# Side-chain substitutions in a minibinder against an acylphosphatase

The target was an acylphosphatase from the Patescibacteria group.

Target sequence: MVQQRLEATISGRVQMVMYRDFVQRYARKLGIAGWVQNNDDGTVTVVAVGDPETLKKFEFQLQKGSVGSRVDDVEASYSETKQAEKFYGFEIRF

Starting binder sequence: SEEEEKKRKTKILIIINPILDLLLVYYRRRARAAARALRSRRSRNRRRLRRAYRRYKAMIAILKALLRAVLEAIRAIQA

Folding the sequences together gives this model.
């Protein structure tokens, strides 16, 4: 299986609404490794590594968002995985 | 009832979560400001600035641990 790397920046009302919890739960359900973090500018960054089709399902969930959130934009970028970059599960970075 | 108690605990934890997030943002801003002041050649009261910076960093670490614990508690109740 060829894995890809998804990096996304999510804008909207996506902090203080349990959005990172929503992201971690879906990533773990889908078997995706990576992390999610709140940015100081109010956006959220996600880095995920997984099967391309699974990453597309994951991106759809990023756009849908948690209950109480409002996702205004998802800037997603797909690239090759990085050899030195290894993740053990999917974590919330505070 | 046991079910009503679980719902009440979850509601409290959900309310606490954004408060902890706001505090984390506040202390990160304070830590960054102190770090900038310490790098300035015109900084004064460097001893007080270093002490304040260390306290901000300690609070950040505590808040991160509390945020993780709150999320784990919510999940444990809902499991």
């Amino acid at each position: 299986m060829v894995q890809q790397r998804l990096e996304a920046t999510i804008s909207g009302r996506v902090q203080m609404v349990m959005y990172r919890d929503f992201v971690q739960r879906y990533a773990r359900k889908l078997g995706i490794a990576g992390w999610v973090q709140n940015n100081d500018d109010g956006t959220v960054t996600v880095v995920a590594v997984g099967d391309p089709e699974t990453l597309k399902k994951f991106e759809f969930q990023l756009q849908k968002g948690s209950v109480g959130s409002r996702v205004d934009d998802v800037e997603a970028s797909y690239s090759e995985t990085k050899q030195a970059e290894k993740f053990y599960g999917f974590e919330i970075r505070f | 009832s046991e079910e009503e108690e679980k719902k009440r605990k979850t509601k409290i934890l959900i309310i606490i979560n954004p408060i902890l997030d706001l505090l984390l943002v506040y202390y990160r801003r304070r830590a960054r400001a102190a770090a900038r002041a310490l790098r300035s050649r015109r900084s004064r009261n460097r001893r007080r600035l270093r002490r304040a910076y260390r306290r901000y960093k300690a609070m950040i670490a505590i808040l991160k641990a509390l945020l993780r614990a709150v999320l784990e508690a919510i999940r444990a109740i809902q499991a």

Every structure and outcome described here was predicted by computation, and none was measured.

## 1. Binder positions 64 and 67

The first variant changed lysine 64 to tryptophan and leucine 67 to methionine. Both original residues lay in the binder's second helix, against the target's loop residue Phe94.

It ranked far worse than the starting design, which remained the incumbent, or best design so far. The model could not place the variant reliably, so its contacts were unknown. The bulky tryptophan may have crowded Phe94.

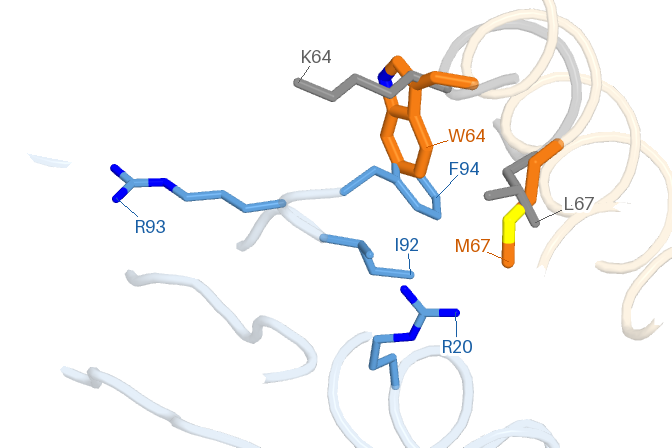
Lysine 64 to tryptophan and leucine 67 to methionine, overlaid on the earlier pose near target Phe94, with old side chains gray, new ones orange and target residues blue. Throughout, dashed lines are the polar contacts of just the one model drawn; the description keeps to bonds found in a majority of the models.

## 2. Binder positions 32, 75 and 78

This variant changed arginine 32 to asparagine, arginine 75 to glutamine and glutamine 78 to valine. Arg32, in the first helix, had formed a salt bridge with target Asp40. In the second helix, Arg75 had paired with target Asp21 and hydrogen-bonded to target Gln24, while Gln78 had hydrogen-bonded to target Arg25.

The variant ranked lower, and its binding mode was uncertain. Removing both charge pairs together was a plausible cause.

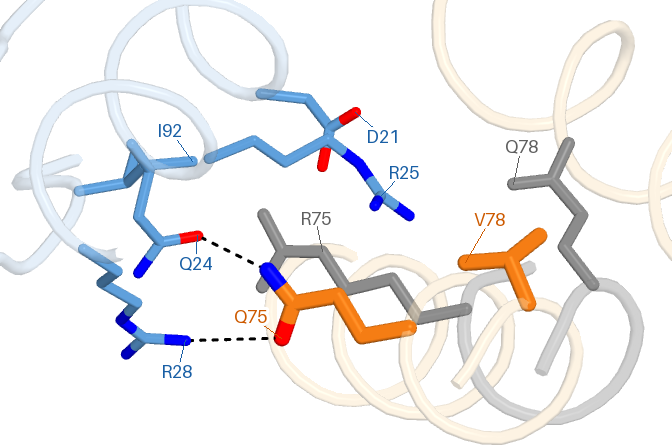
Arginine 75 to glutamine and glutamine 78 to valine, beside target Asp21, Gln24 and Arg25.

## 3. Binder positions 21 and 32

The substitutions were aspartate 21 to tyrosine and arginine 32 to asparagine. The binder's Asp21, in the first helix, had touched target Met16 and formed a salt bridge with target Arg20; Arg32 had paired with target Asp40.

By the model, this variant was less likely to bind. No dependable pose emerged, but neither neutral replacement could have preserved a salt bridge.

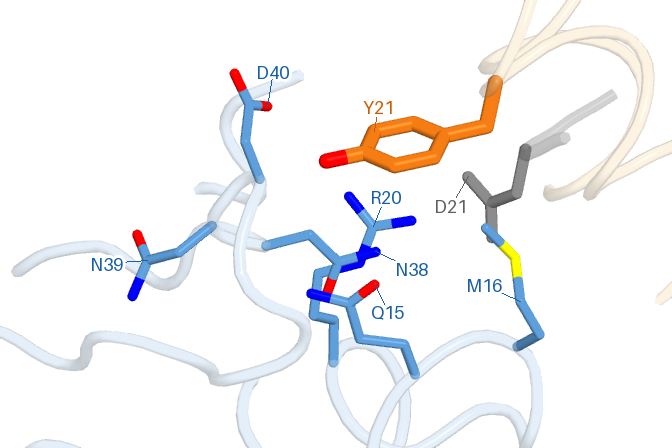
Aspartate 21 to tyrosine, near target Met16, Arg20 and Asn38.

## 4. Binder positions 68 and 78

Here the changes were arginine 68 to serine and glutamine 78 to glycine, both in the second helix. Arg68 had rested against target Phe94, and Gln78 had hydrogen-bonded to target Arg25.

The variant ranked worse and had no well-defined placement. Serine was probably too short to cover the aromatic ring, while glycine offered no side chain and tends to loosen helices.

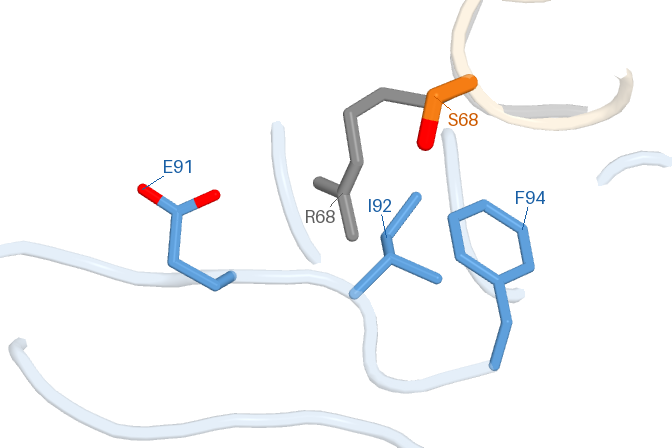
Arginine 68 to serine, near target Ile92 and Phe94.

## 5. Binder positions 21 and 68

The next variant combined aspartate 21 to isoleucine with arginine 68 to glutamate. The aspartate had contacted target Met16 and Arg20, and the arginine target Phe94.

It ranked far lower, with no trustworthy pose. Isoleucine could not balance the charge of Arg20, and a carboxylate generally suits an aromatic face less well than arginine does. Either might have contributed.

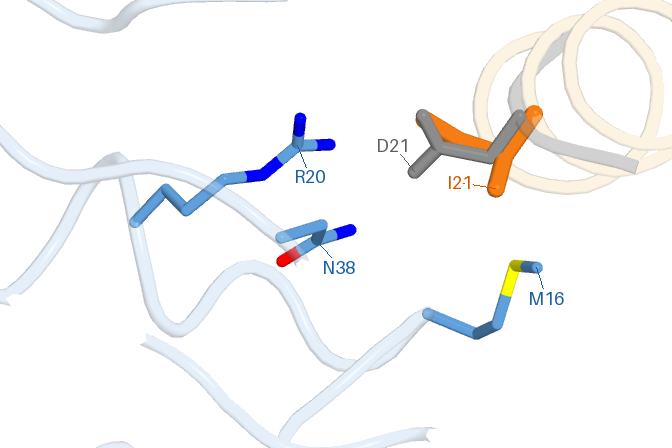
Aspartate 21 to isoleucine, overlaid on the earlier pose near target Met16 and Arg20.

## 6. Binder positions 18, 39 and 71

This variant changed proline 18 to tyrosine, arginine 39 to lysine and leucine 71 to isoleucine. Pro18, in the first helix, had lain against target Met16, and Arg39 had made no lasting contact. Leu71, in the second helix, had only grazed target Met18, Asp21 and Ile92.

The ranking was essentially unchanged, and the incumbent stayed. Tyr18 kept the Met16 contact, Ile71 reached Phe94 and Lys39 made no stable contact. One nonpolar fit had apparently replaced another of similar value.

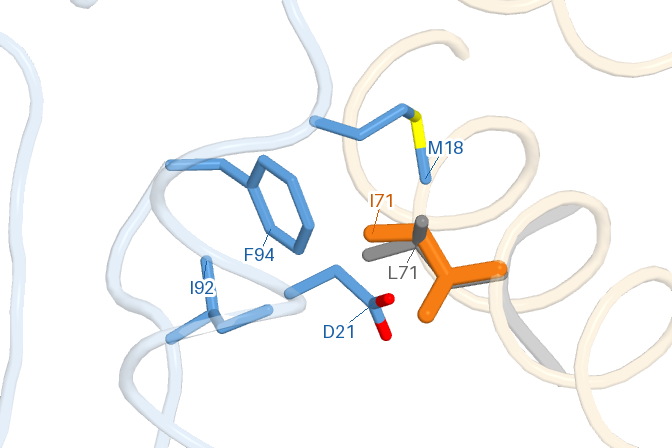
Leucine 71 to isoleucine, among target Met18, Asp21, Ile92 and Phe94.

## 7. Binder positions 18 and 28

The substitutions were proline 18 to valine and arginine 28 to glutamate, both in the first helix. Pro18 had touched target Met16, and Arg28 had hydrogen-bonded to the backbone of target Phe94.

The model rated the variant less likely to bind and left its position unresolved. Glutamate cannot donate a hydrogen bond as arginine does, which may have mattered, although valine's share was not separable.

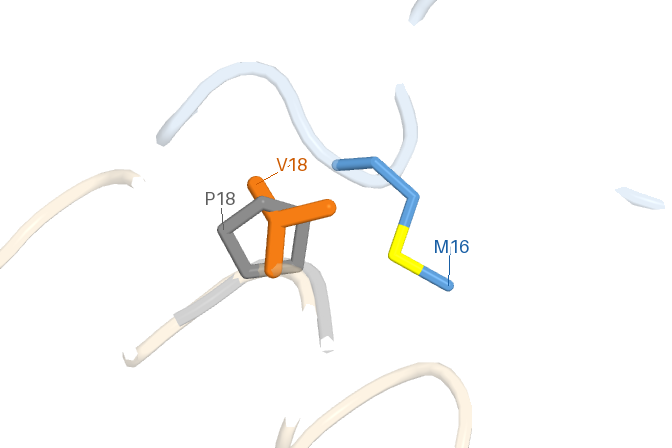
Proline 18 to valine, beside target Met16.

## 8. Binder positions 18 and 25

This variant paired proline 18 to asparagine with valine 25 to leucine. Pro18 had contacted target Met16, whereas Val25, further along the first helix, had no regular partner.

The modelled interface improved, and the variant became the incumbent. Asn18 stayed against Met16 and added a hydrogen bond to its backbone, which proline could not donate. The longer Leu25 reached target Asp40. Either new contact could have accounted for the gain.

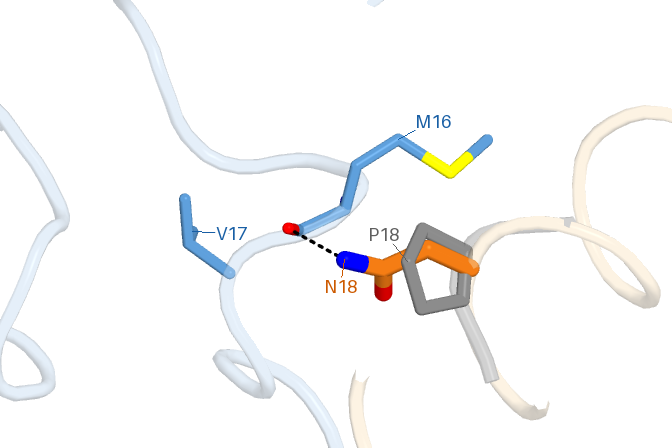
Proline 18 to asparagine, beside target Met16 and Val17.

## 9. Binder positions 32 and 64

The changes were arginine 32 to asparagine and lysine 64 to leucine. Arg32 had paired with target Asp40, and Lys64 had lain against target Phe94.

The variant ranked far worse and could not be positioned with confidence. Asparagine again removed a charge partner for Asp40, and branched leucine may have fitted Phe94 less well than flexible lysine.

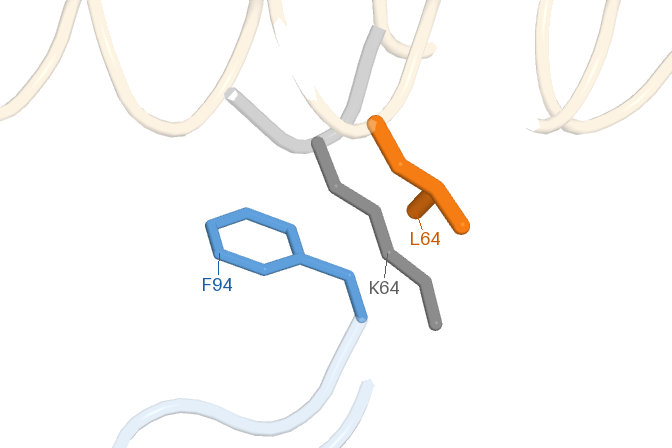
Lysine 64 to leucine, beside target Phe94.

## 10. Binder positions 21, 24 and 64

This variant changed aspartate 21 to histidine, leucine 24 to arginine and lysine 64 to glutamine. The aspartate had contacted target Met16 and Arg20, while Leu24 and Lys64 had flanked target Phe94 from opposite helices.

It fell far below the incumbent in rank, and its pose was unreliable. The substitutions probably disturbed both the Arg20 salt bridge and the pocket around Phe94.

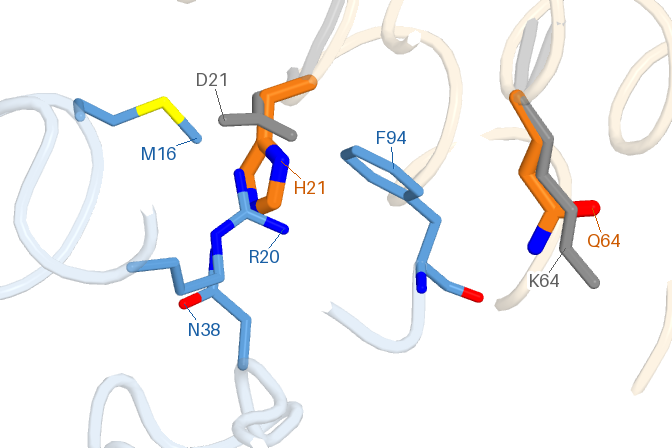
Aspartate 21 to histidine and lysine 64 to glutamine, overlaid on the earlier pose near target Arg20 and Phe94.

## 11. Binder positions 17, 59 and 75

The substitutions were asparagine 17 to tyrosine, methionine 59 to lysine and arginine 75 to tyrosine. Asn17, in the first helix, had only brushed target Met18, and Met59 had no steady partner. Arg75 had engaged target Asp21 and Gln24, close to the like charges of target Arg25 and Arg28.

The variant ranked about level and was not kept. Tyr17 lay against target Met18 and Phe94, while Lys59 found no partner. Tyr75 hydrogen-bonded to target Asp21 and Gln24 and leaned on target Asp21 and Arg25. Extra packing and reduced repulsion may have offset the lost salt bridge.

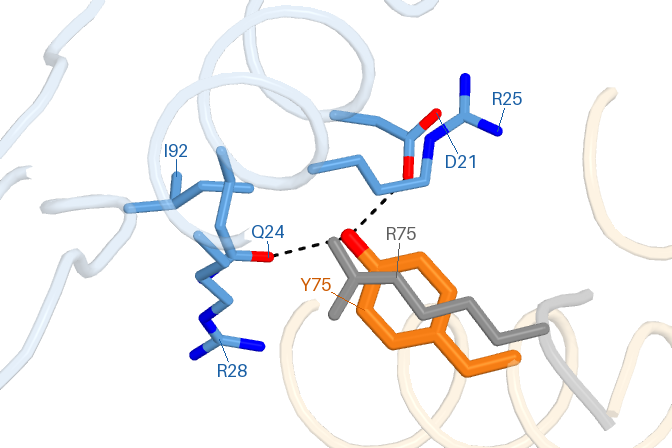
Arginine 75 to tyrosine, among target Asp21, Gln24, Arg25 and Arg28.

## 12. Binder positions 21, 28 and 78

This variant changed aspartate 21 to glutamine, arginine 28 to tyrosine and glutamine 78 to tryptophan. The originals had made polar contacts with the target's Arg20, Phe94 backbone and Arg25, respectively.

The variant was far less likely to bind, by the model, which settled on no clear pose. Losing the negative charge while adding two bulky rings may have spoiled the fit.

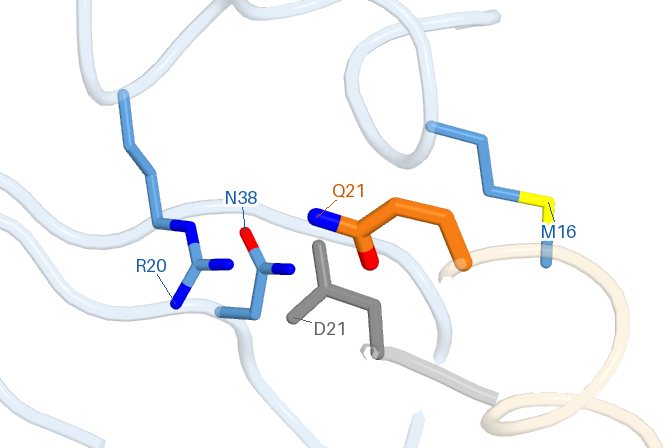
Aspartate 21 to glutamine, near target Met16, Arg20 and Asn38.

## 13. Binder positions 9, 17 and 36

The changes, all in the first helix, were lysine 9 to glutamate, asparagine 17 to tyrosine and arginine 36 to glutamate. Only Asn17 had a contact, a faint one with target Met18.

This variant ranked higher and replaced the incumbent. Tyr17 spanned target Met18 and Phe94, while neither glutamate held a target contact. Binder Asp21 gained a hydrogen bond to target Asn38, and binder Arg68 one to the target's Ile92 backbone.

Tyr17 had made the same contacts in variant 11 without a net gain, so it could not take sole credit. The glutamates may have helped by reducing the binder's large positive charge.

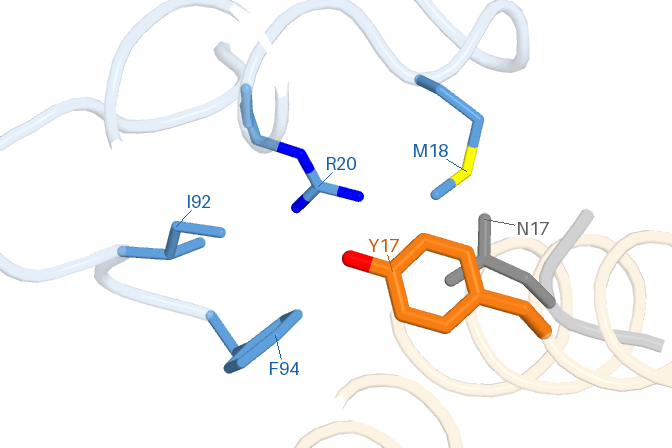
Asparagine 17 to tyrosine, near target Met18 and Phe94.

## 14. Binder positions 21 and 75

This variant combined aspartate 21 to glycine with arginine 75 to glutamine. The aspartate had contacted target Met16, Arg20 and Asn38, and the arginine target Asp21 and Gln24.

The modelled interface deteriorated. Gly21 held no contact, and Gln75 hydrogen-bonded to both of the arginine's partners but formed no salt bridge. Binder Arg29 also lost a hydrogen bond to the target's Asp40 backbone. Neutral hydrogen bonds apparently could not make up for these losses.

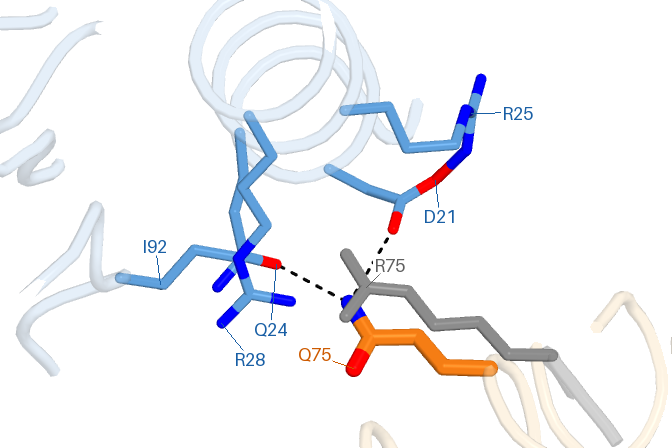
Arginine 75 to glutamine, near target Asp21 and Gln24.

## 15. Binder positions 21 and 32

Aspartate 21 to tyrosine and arginine 32 to asparagine, the pair from variant 3, were applied to the current incumbent. The aspartate had engaged target Met16, Arg20 and Asn38, and the arginine target Asp40.

The result ranked far worse. Tyr21 lay against all three of the aspartate's partners and hydrogen-bonded to Asn38, and binder Arg75 gained packing with target Arg25. However, Asn32 had no stable contact, and binder Arg29 lost its bond to the Asp40 backbone. Added packing seemed a poor exchange for the salt bridges.

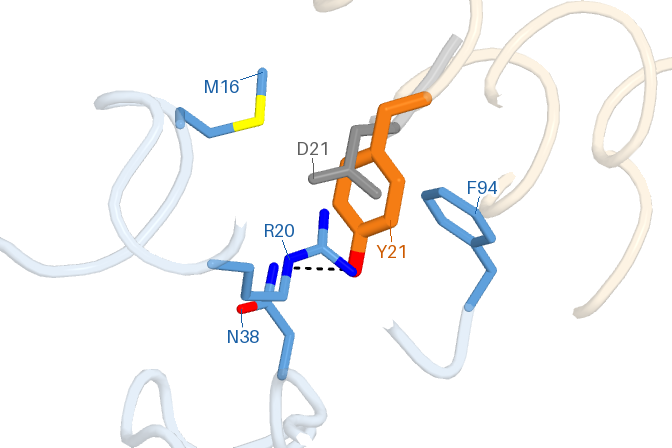
Aspartate 21 to tyrosine, among target Met16, Arg20 and Asn38.

## 16. Binder positions 22 and 23

The substitutions were leucine 22 to arginine and leucine 23 to glutamine, in the first helix. Leu22 had rested on target Met16, and Leu23 had no persistent contact.

The ranking hardly moved, so the incumbent remained. Arg22 still lay against Met16, presumably through its nonpolar stem, and Gln23 gained no partner. Binder Arg68 lost its hydrogen bond to the target's Ile92 backbone.

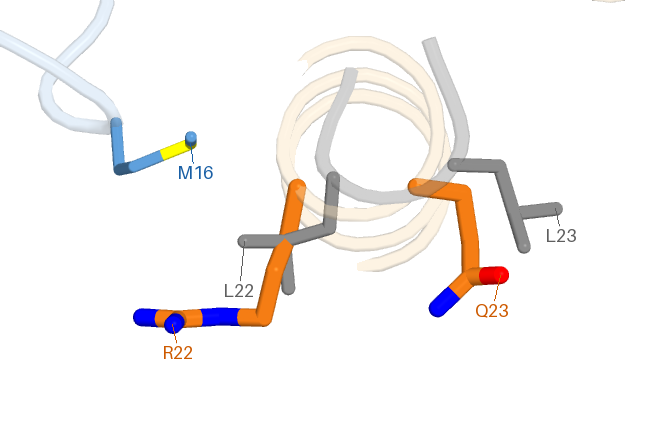
Leucine 22 to arginine and leucine 23 to glutamine, near target Met16.

## 17. Binder positions 22 and 24

This variant paired leucine 22 to arginine with leucine 24 to asparagine. The leucines had touched target Met16 and Phe94, respectively.

It ranked better and became the incumbent. Arg22 lay along target Gln15 and Met16 and hydrogen-bonded to Gln15, while Asn24 kept the Phe94 contact. Binder Leu25 now met target Asn38, and binder Arg28 packed against Phe94. Binder Asp21 lost its Met16 contact, and Arg68 its bond to target Ile92.

Because Arg22 had brought no gain in variant 16, the difference probably lay in Asn24, perhaps allowing a small repositioning, or in retaining Leu23.

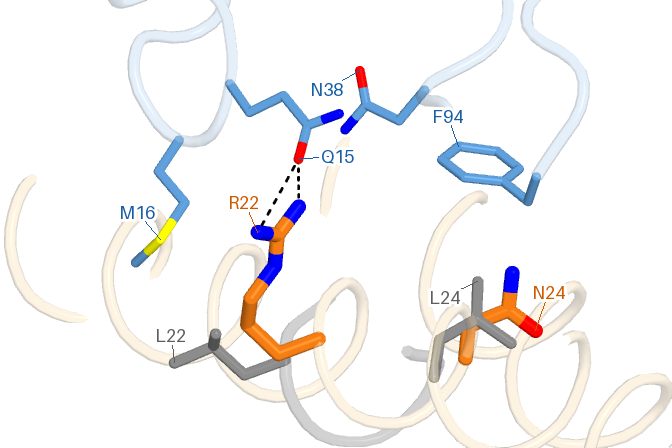
Leucine 22 to arginine and leucine 24 to asparagine, near target Gln15, Met16 and Phe94.

## 18. Binder positions 25 and 75

The changes were leucine 25 to alanine and arginine 75 to leucine. Leu25 had contacted target Asn38, and Arg75 had engaged target Asp21 and Gln24.

The variant ranked lower. Ala25 no longer held a contact, Leu75 only skimmed target Asp21 and Arg25, and binder Arg22 lost its hydrogen bond to target Gln15. Alanine was probably too short, and leucine too nonpolar for its charged surroundings.

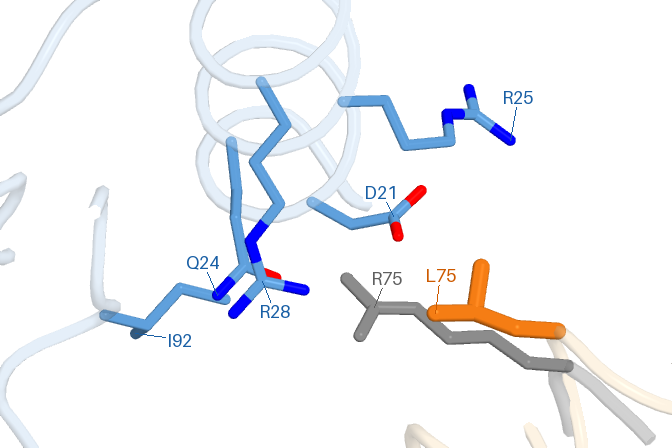
Arginine 75 to leucine, near target Asp21, Gln24 and Arg25.

## The best design and the target's preferences

Variant 17 was the best overall. It carried Glu9, Tyr17, Asn18, Arg22, Asn24, Leu25 and Glu36, ranked far better than the starting design and had a confidently predicted interface.

Final binder sequence: SEEEEKKRETKILIIIYNILDRLNLYYRRRARAAAEALRSRRSRNRRRLRRAYRRYKAMIAILKALLRAVLEAIRAIQA

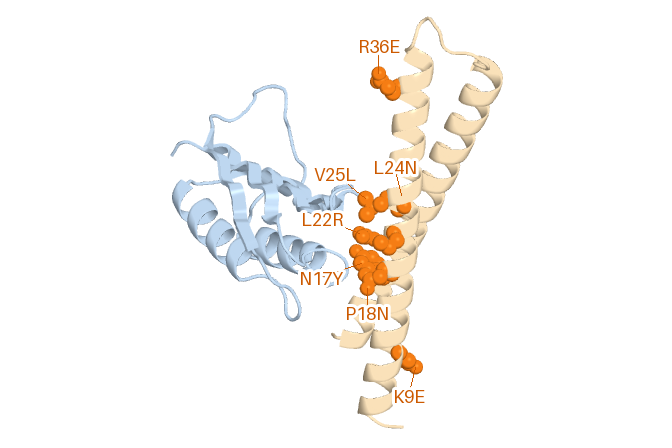
The final complex, with the target pale blue, the binder pale orange and side chains differing from the start as orange spheres.

Since substitutions always came in groups, preferences at single positions remained inferences. The predictions favored enclosing target Phe94 with binder Tyr17, a compact Asn24, Leu67 and the long side chains of Arg28, Lys64 and Arg68. Along the target's Gln15 to Met18 loop, they favored binder Ile14 and Tyr17 against Met18, with Asn18 and Arg22 combining polarity and packing near Met16 and Gln15. Binder Leu25 supplied the reach to target Asn38.

They also favored complementary charges: binder Asp21 opposite target Arg20, binder Arg32 opposite target Asp40, and binder Arg75 opposite target Asp21, with binder Gln78 hydrogen-bonding to target Arg25. Tyrosine was tolerated at position 75 in one combination, but variants with glutamine or leucine there ranked lower. The changes to avoid, by these predictions, were removing the charge at binder position 21 or 32 and replacing Arg28, Lys64 or Arg68 around target Phe94, since every variant that did so ranked worse.